Changing a minibinder against a DUF6795 protein

The target is a DUF6795 domain-containing protein from Gammaproteobacteria.

Target sequence: MSIFDTGKVCTFSNISGVILKDGQPVSNATVTRTTSYQKKKTDKTTTNEEGYFEMPALFERSVMSLLPQEFVVGQLIVVTVNGEDHTIWDGVKRKKEENSEARGKPLIVTCDISDELHVIEVDGQPFVTKCNWDVVPDIVDKGF

Starting binder: QAEKEYQEKFAAFIAKYPENLELVEKSFSPGGGKIAQKLILKMDRSELISYLFFRDAYRKYKKQ

In silico complex, binder last:
């Protein structure tokens, strides 16, 4: 295997969806995303009049990997409404592929900032989140 | 080495919450998913990453 592999890894898939508060869309909210892989990287967007947002897939190049290492990316999304911060996503991506958070489907979420955080685990990747998306979670209380 | 760093993080988590040791073992086992969710909600990200590496190791051992 080449130790100078210039392949890209996906640190956060394209994510789109709706931000709600008590079931109602939240317009003009700031959505701040931070990935922690090699360095922290931050990008932002705002919700439209229907509470919709979209953020592009993020990729990073991993050069000079001299030893096998576990792939882990810290993923954080904070929604700011009227100066108040609400963490809606605090997860660990453990697969290099785009859309691994949704088992290969597009990551399309509905997130209500009034909800409590809950855990969704997909392919050994835990996401502490206020969001839901079309996926069958790993932990269905039956085993590995 | 990354394994040693994860051992230190995990040991610190257990030392802070010693009542969690039994729950951690149960959370690795079949049927422990609800316990795992409760523990994960208490962890910061570095603790969670360490937990995941030990859970993987435990589950590999169990499958042998």
């Amino acid at each position: 295997m080449s130790i100078f592999d210039t392949g890209k890894v996906c640190t956060f898939s394209n994510i789109s969806g709706v931000i709600l508060k008590d079931g109602q869309p939240v317009s003009n909210a700031t959505v701040t995303r931070t990935t922690s892989y090699q360095k922290k990287k931050t990008d932002k967007t705002t919700t439209n009049e229907e509470g919709y947002f979209e953020m592009p897939a993020l990729f990073e190049r991993s050069v000079m990997s001299l030893l096998p290492q576990e792939f882990v990316v810290g993923q954080l999304i904070v929604v700011t409404v009227n100066g108040e911060d609400h963490t809606i996503w605090d997860g660990v991506k453990r697969k290099k592929e785009e859309n691994s958070e949704a088992r290969g489907k597009p990551l399309i979420v509905t997130c209500d900032i009034s909800d409590e955080l809950h855990v969704i685990e997909v392919d050994g990747q835990p996401f502490v989140t206020k969001c839901n998306w079309d996926v069958v979670p790993d932990i269905v209380d039956k085993g590995f | 080495q990354a394994e040693k760093e994860y051992q230190e993080k995990f040991a610190a988590f257990i030392a802070k919450y010693p009542e969690n040791l039994e729950l951690v073992e149960k959370s690795f086992s079949p049927g422990g998913g609800k316990i795992a969710q409760k523990l994960i909600l208490k962890m910061d990200r570095s603790e969670l990453i360490s937990y995941l590496f030990f859970r993987d190791a435990y589950r590999k051992y169990k499958k042998q």

Nothing here is measured in a laboratory: every structure and every outcome is a computed prediction.

The first variant is L41M/R45I/R55S. In binder helix 3, L41 rests on target L117, H118 and V119. In helix 4, R45 meets target G74 and pairs with D90, while R55 pairs with target E121. Upon these changes, the complex is predicted to form less readily. The binder docks differently, with M41 at target V72 and I45 at target E121, G124 and P126. Losing two salt bridges may contribute, but the changes are not separated. The starting design remains the incumbent, the best so far.

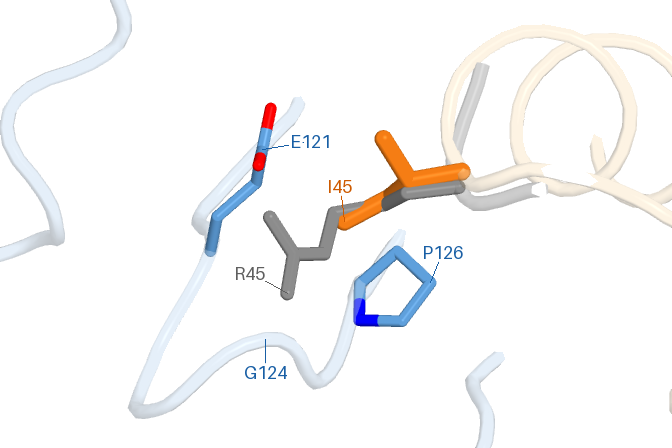
R45I near target E121, G124 and P126, with the old binder overlaid on the new pose, the old side chain gray, the new one orange and target residues blue. The close-ups each come from a single predicted structure, whose polar contacts are dashed; the text goes by what most predictions agree on, which may be fewer bonds.

D56Q alters a helix 4 aspartate that forms a salt bridge with target R94. This variant is predicted to bind more loosely than the incumbent. The binder again docks differently, placing Q56 against target T87 and L117. A neutral amide cannot replace the charge pair, which probably helps set the binder's orientation.

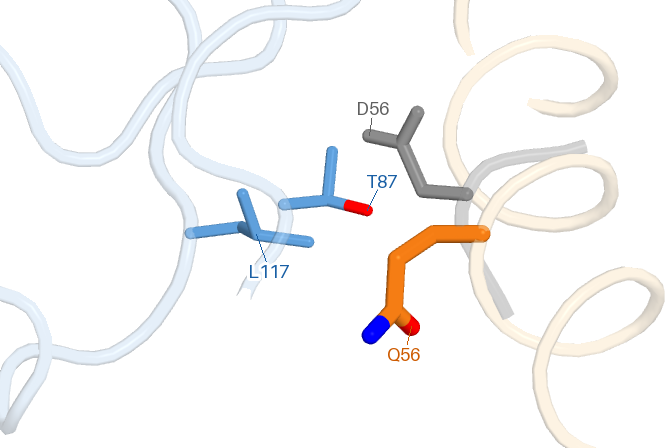
D56Q near target T87 and L117, with the old binder overlaid on the new pose.

P30D/G33D/L41A changes a loop proline lying against target G143 and F144, a helix 3 glycine with no steady partner, and the leucine on target L117 to V119. Carrying these changes, the modelled complex appears far less stable, and no reliable placement emerges. Removing two nonpolar contacts while adding two negative charges could explain this, though the share of each is unknown.

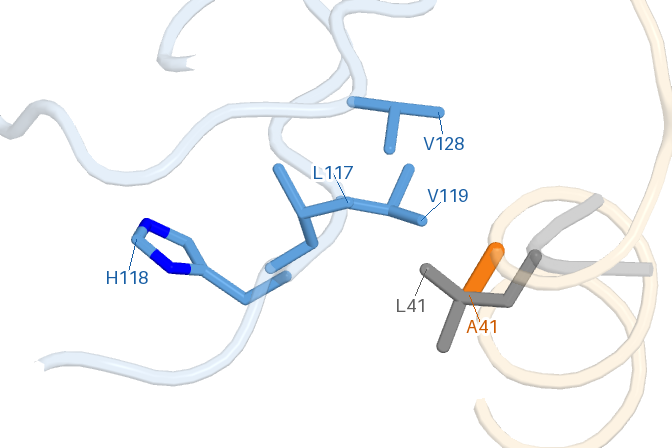
L41A overlaid on the earlier pose, beside target L117, H118, V119 and V128.

R45Q replaces only the helix 4 arginine that touches target G74 and D90. Upon this change, the complex is predicted to form more readily. Q45 stays against target G74 and hydrogen bonds to D90 and to the backbones of Q75 and G91. Elsewhere, binder G33 gains a backbone hydrogen bond to target D141, and binder F53 meets target V72. Glutamine both donates and accepts hydrogen bonds, which likely suits these target strands better than a long, charged side chain. This variant becomes the incumbent.

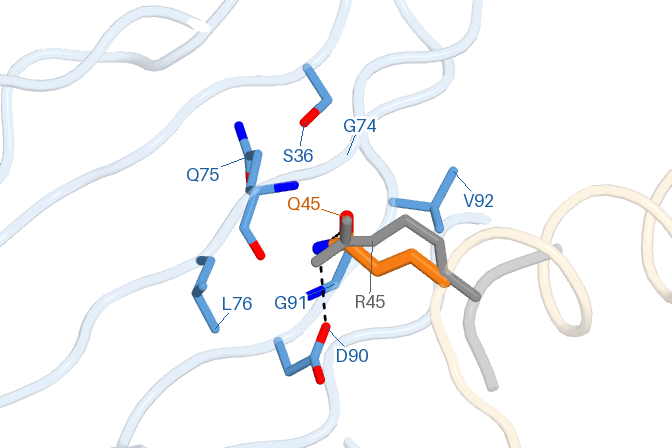
R45Q among target G74, Q75, D90 and G91.

F10K/E22A/L23E changes residues in binder helices 1 and 2, none in steady contact with the target. The variant is predicted to bind far more tightly. The new residues have no steady partners either, so contacts do not explain the gain. Replacing two hydrophobic residues with charged ones might favor the binder's own fold. All three changes join R45Q in the incumbent.

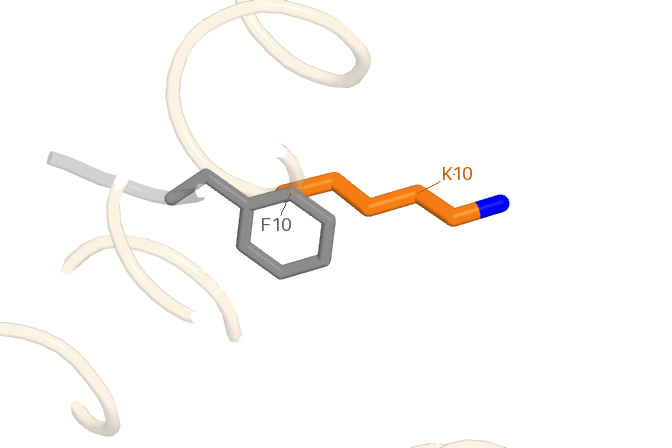
F10K, with the old binder overlaid on the new pose and no target residue close enough to draw.

K63R changes a lysine near the end of helix 4 that leans on target F144. Carrying it, the modelled complex appears about as stable as the incumbent. R63 only grazes that ring, and binder K34 loses its backbone hydrogen bond to target D141, suggesting that neither contact matters much. The change is not kept.

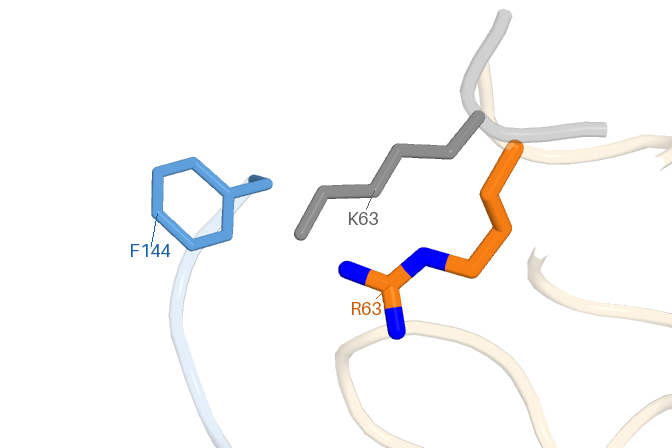
K63R beside target F144.

F53R replaces a helix 4 ring that lies against target loop residues E70 and V72. Upon this change, the complex is predicted to form far less readily. R53 still reaches target V72, but the binder shifts, and its P30 and G33 lose their hold on target G143, F144 and D141. New salt bridges, from binder K34 and K60 to target D138 and E70 respectively, do not compensate. The ring probably seats the helix in a way that flexible, charged arginine cannot.

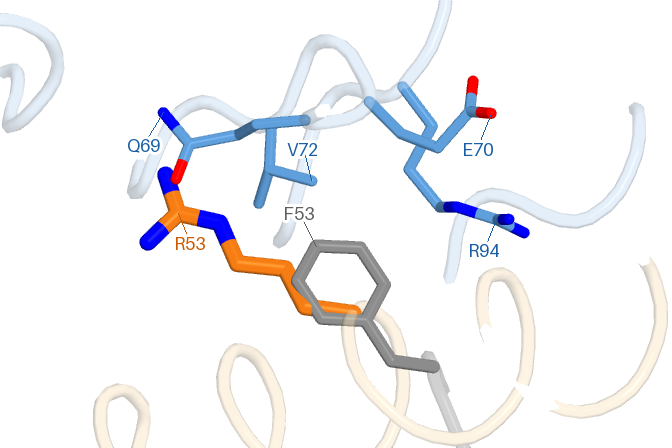
F53R near target Q69, E70, V72 and R94.

G31L/I40S/R59I alters a loop glycine that skims target D141, a helix 3 isoleucine on target V119, and a helix 4 arginine on target F144. Predicted binding is far looser. I59 retains its partner, but S40 hardly reaches target V119, and in the shifted pose binder P30 and G33 lose their contacts. Reduced hydrophobic packing or the loss of a flexible glycine could each be responsible.

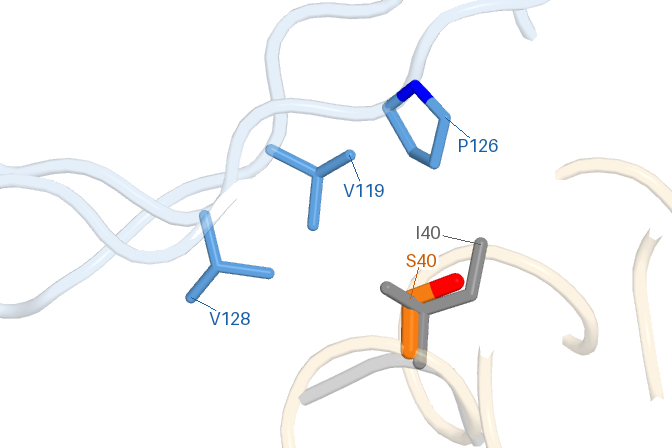
I40S near target V119, P126 and V128.

I49V shortens a helix 4 side chain that sits against target V72 and V92. With valine there, the modelled complex appears about as stable as the incumbent. Both contacts persist, so a slightly smaller branched side chain seems sufficient. The incumbent keeps I49.

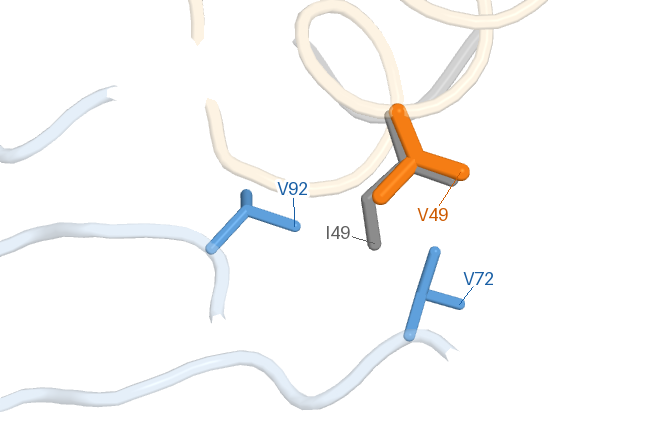
I49V beside target V72 and V92.

Y58W enlarges a helix 4 ring that touches target F144. Upon this change, the complex is predicted to form about as readily. W58 has no steady target partner, which suggests that the tyrosine's contact is dispensable. The incumbent stands.

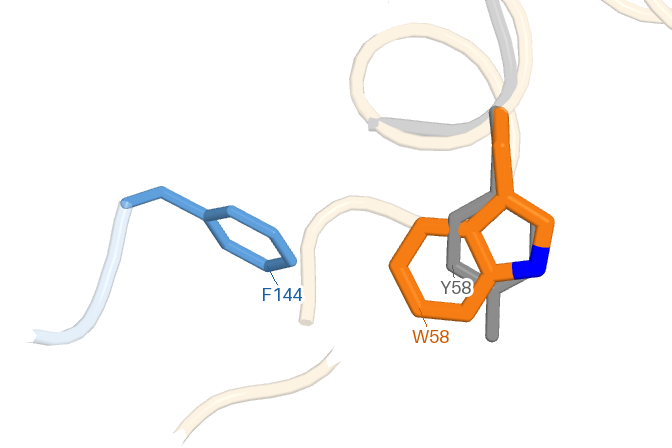
Y58W near target F144.

K34Q changes a helix 3 lysine that makes a backbone hydrogen bond to target D141. The variant is expected to bind much like the incumbent. Q34 only brushes target V140 and D141, again suggesting that this bond adds little. K34 is retained.

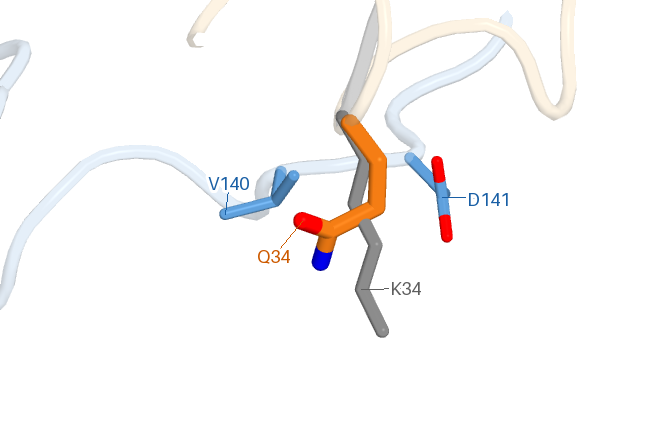
K34Q near target V140 and D141.

L52F changes the helix 4 leucine nestled among target V92, R94 and P126. Carrying it, the modelled complex appears far less stable. F52 contacts target E121 and P126, leaving V92 and R94, while binder Q37 loses target V119 and V140. Both side chains are hydrophobic, so the likely problem is shape: the larger, flat ring fits poorly where leucine sat.

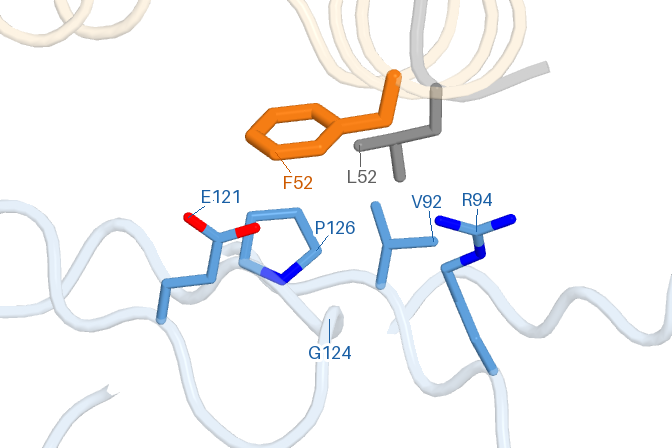
L52F among target V92, R94, E121 and P126.

K63I returns to the helix 4 lysine beside target F144. Upon this change, the complex is predicted to form about as readily. I63 keeps the contact. Since lysine, arginine and isoleucine fare alike, charge seems unimportant here, and the incumbent is unchanged.

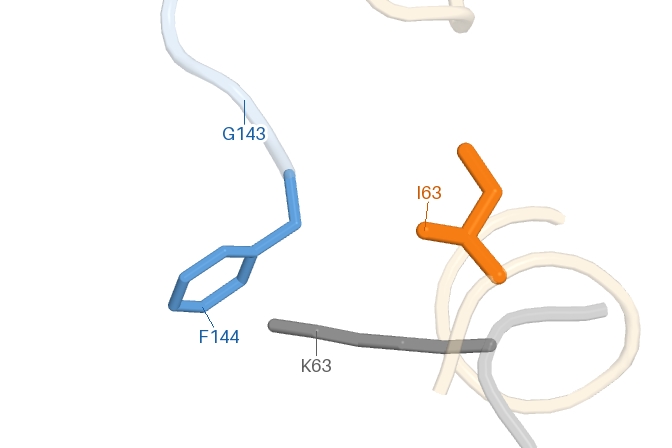
K63I near target G143 and F144.

I40L/L41A/F53R changes two helix 3 residues that together cover target L117 to V119, and the helix 4 ring on target E70 and V72. The variant is predicted to bind far more loosely, and its position on the target is uncertain. F53R alone is already very costly, so the result says little about the other two changes.

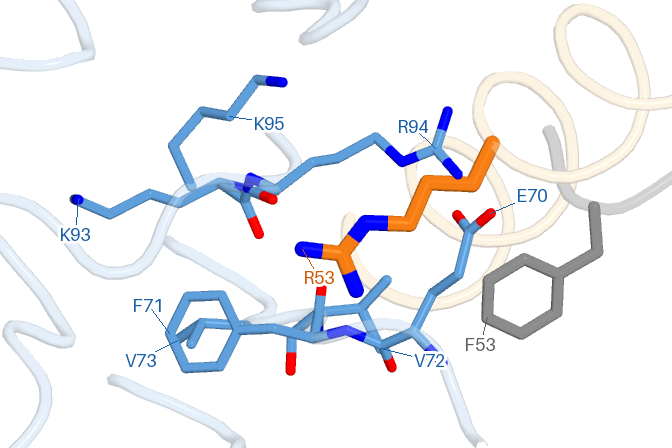
F53R overlaid on the earlier pose, near target E70, V72 and R94.

L41Q/Q45K/R59W replaces the leucine on target L117 to V119, the glutamine bonded to target Q75, D90 and G91, and the arginine on target F144. Carrying these changes, the modelled complex appears far less stable, with no dependable docking arrangement. Lysine's side chain cannot accept hydrogen bonds, and Q41 makes a nonpolar contact polar. Either may matter, as may the bulk of W59.

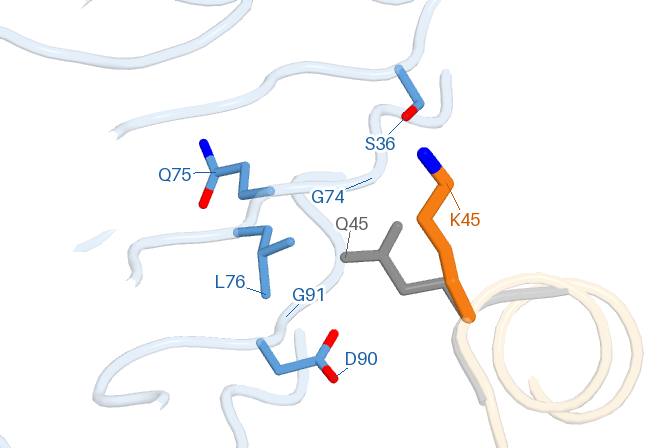
Q45K overlaid on the earlier pose, among target G74, Q75, D90 and G91.

S29A/Q37I/L41N alters a loop serine that grazes target F144, a helix 3 glutamine against target V119 and V140, and the leucine on target L117 to V119. Upon these changes, the complex is predicted to form far less readily. I37 keeps only target V119, N41 makes just glancing contacts, and binder P30 leaves target F144. Poorer coverage of the hydrophobic patch around target V119 is a plausible cause, though no single change is isolated.

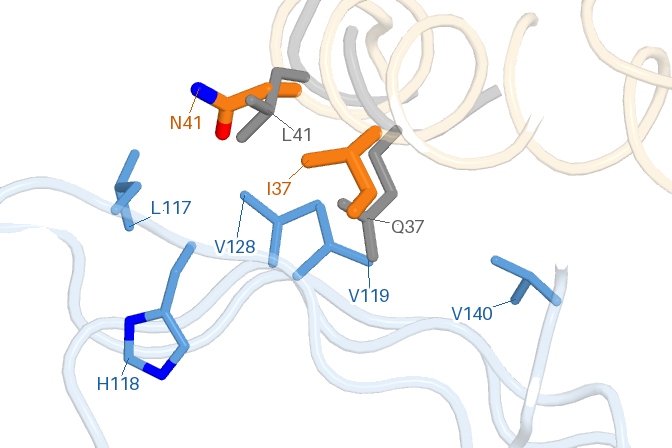
L41N and Q37I near target L117, H118, V119, V128 and V140.

The best design overall carries F10K/E22A/L23E/R45Q and is predicted to bind far better than the start.

Final binder: QAEKEYQEKKAAFIAKYPENLAEVEKSFSPGGGKIAQKLILKMDQSELISYLFFRDAYRKYKKQ

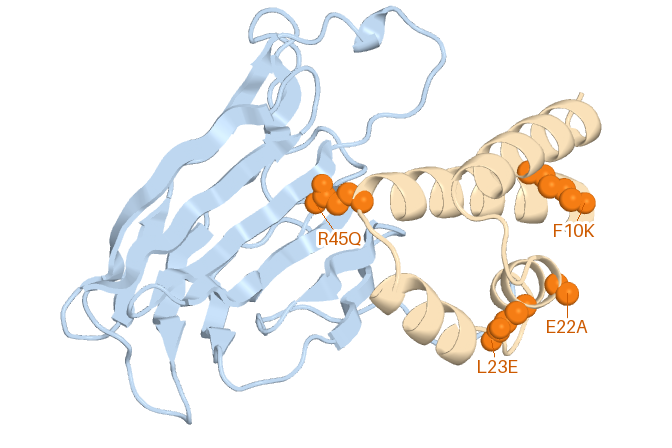
The final complex, with the target pale blue, the binder pale orange and side chains that differ from the start as orange spheres.

The predictions favor a binder whose helix 4 combines fitted nonpolar packing with specific polar contacts. Glutamine at position 45 bonds to the target's strands, leucine at 52 fits against target V92, R94 and P126, phenylalanine at 53 covers target V72, and aspartate at 56 pairs with target R94. Binder position 49 accepts isoleucine or valine, while positions 34, 58 and 63 tolerate the changes tried. Away from the interface, K10, A22 and E23 are favored as a group.

The predictions also favor keeping hydrophobic I40 and L41 over target V119, and the binder's P30 and G31 loop beside target D141 to F144, although that evidence comes only from combined changes. They argue most directly against an aromatic ring at binder position 52, arginine in place of the ring at 53, and loss of the negative charge at 56.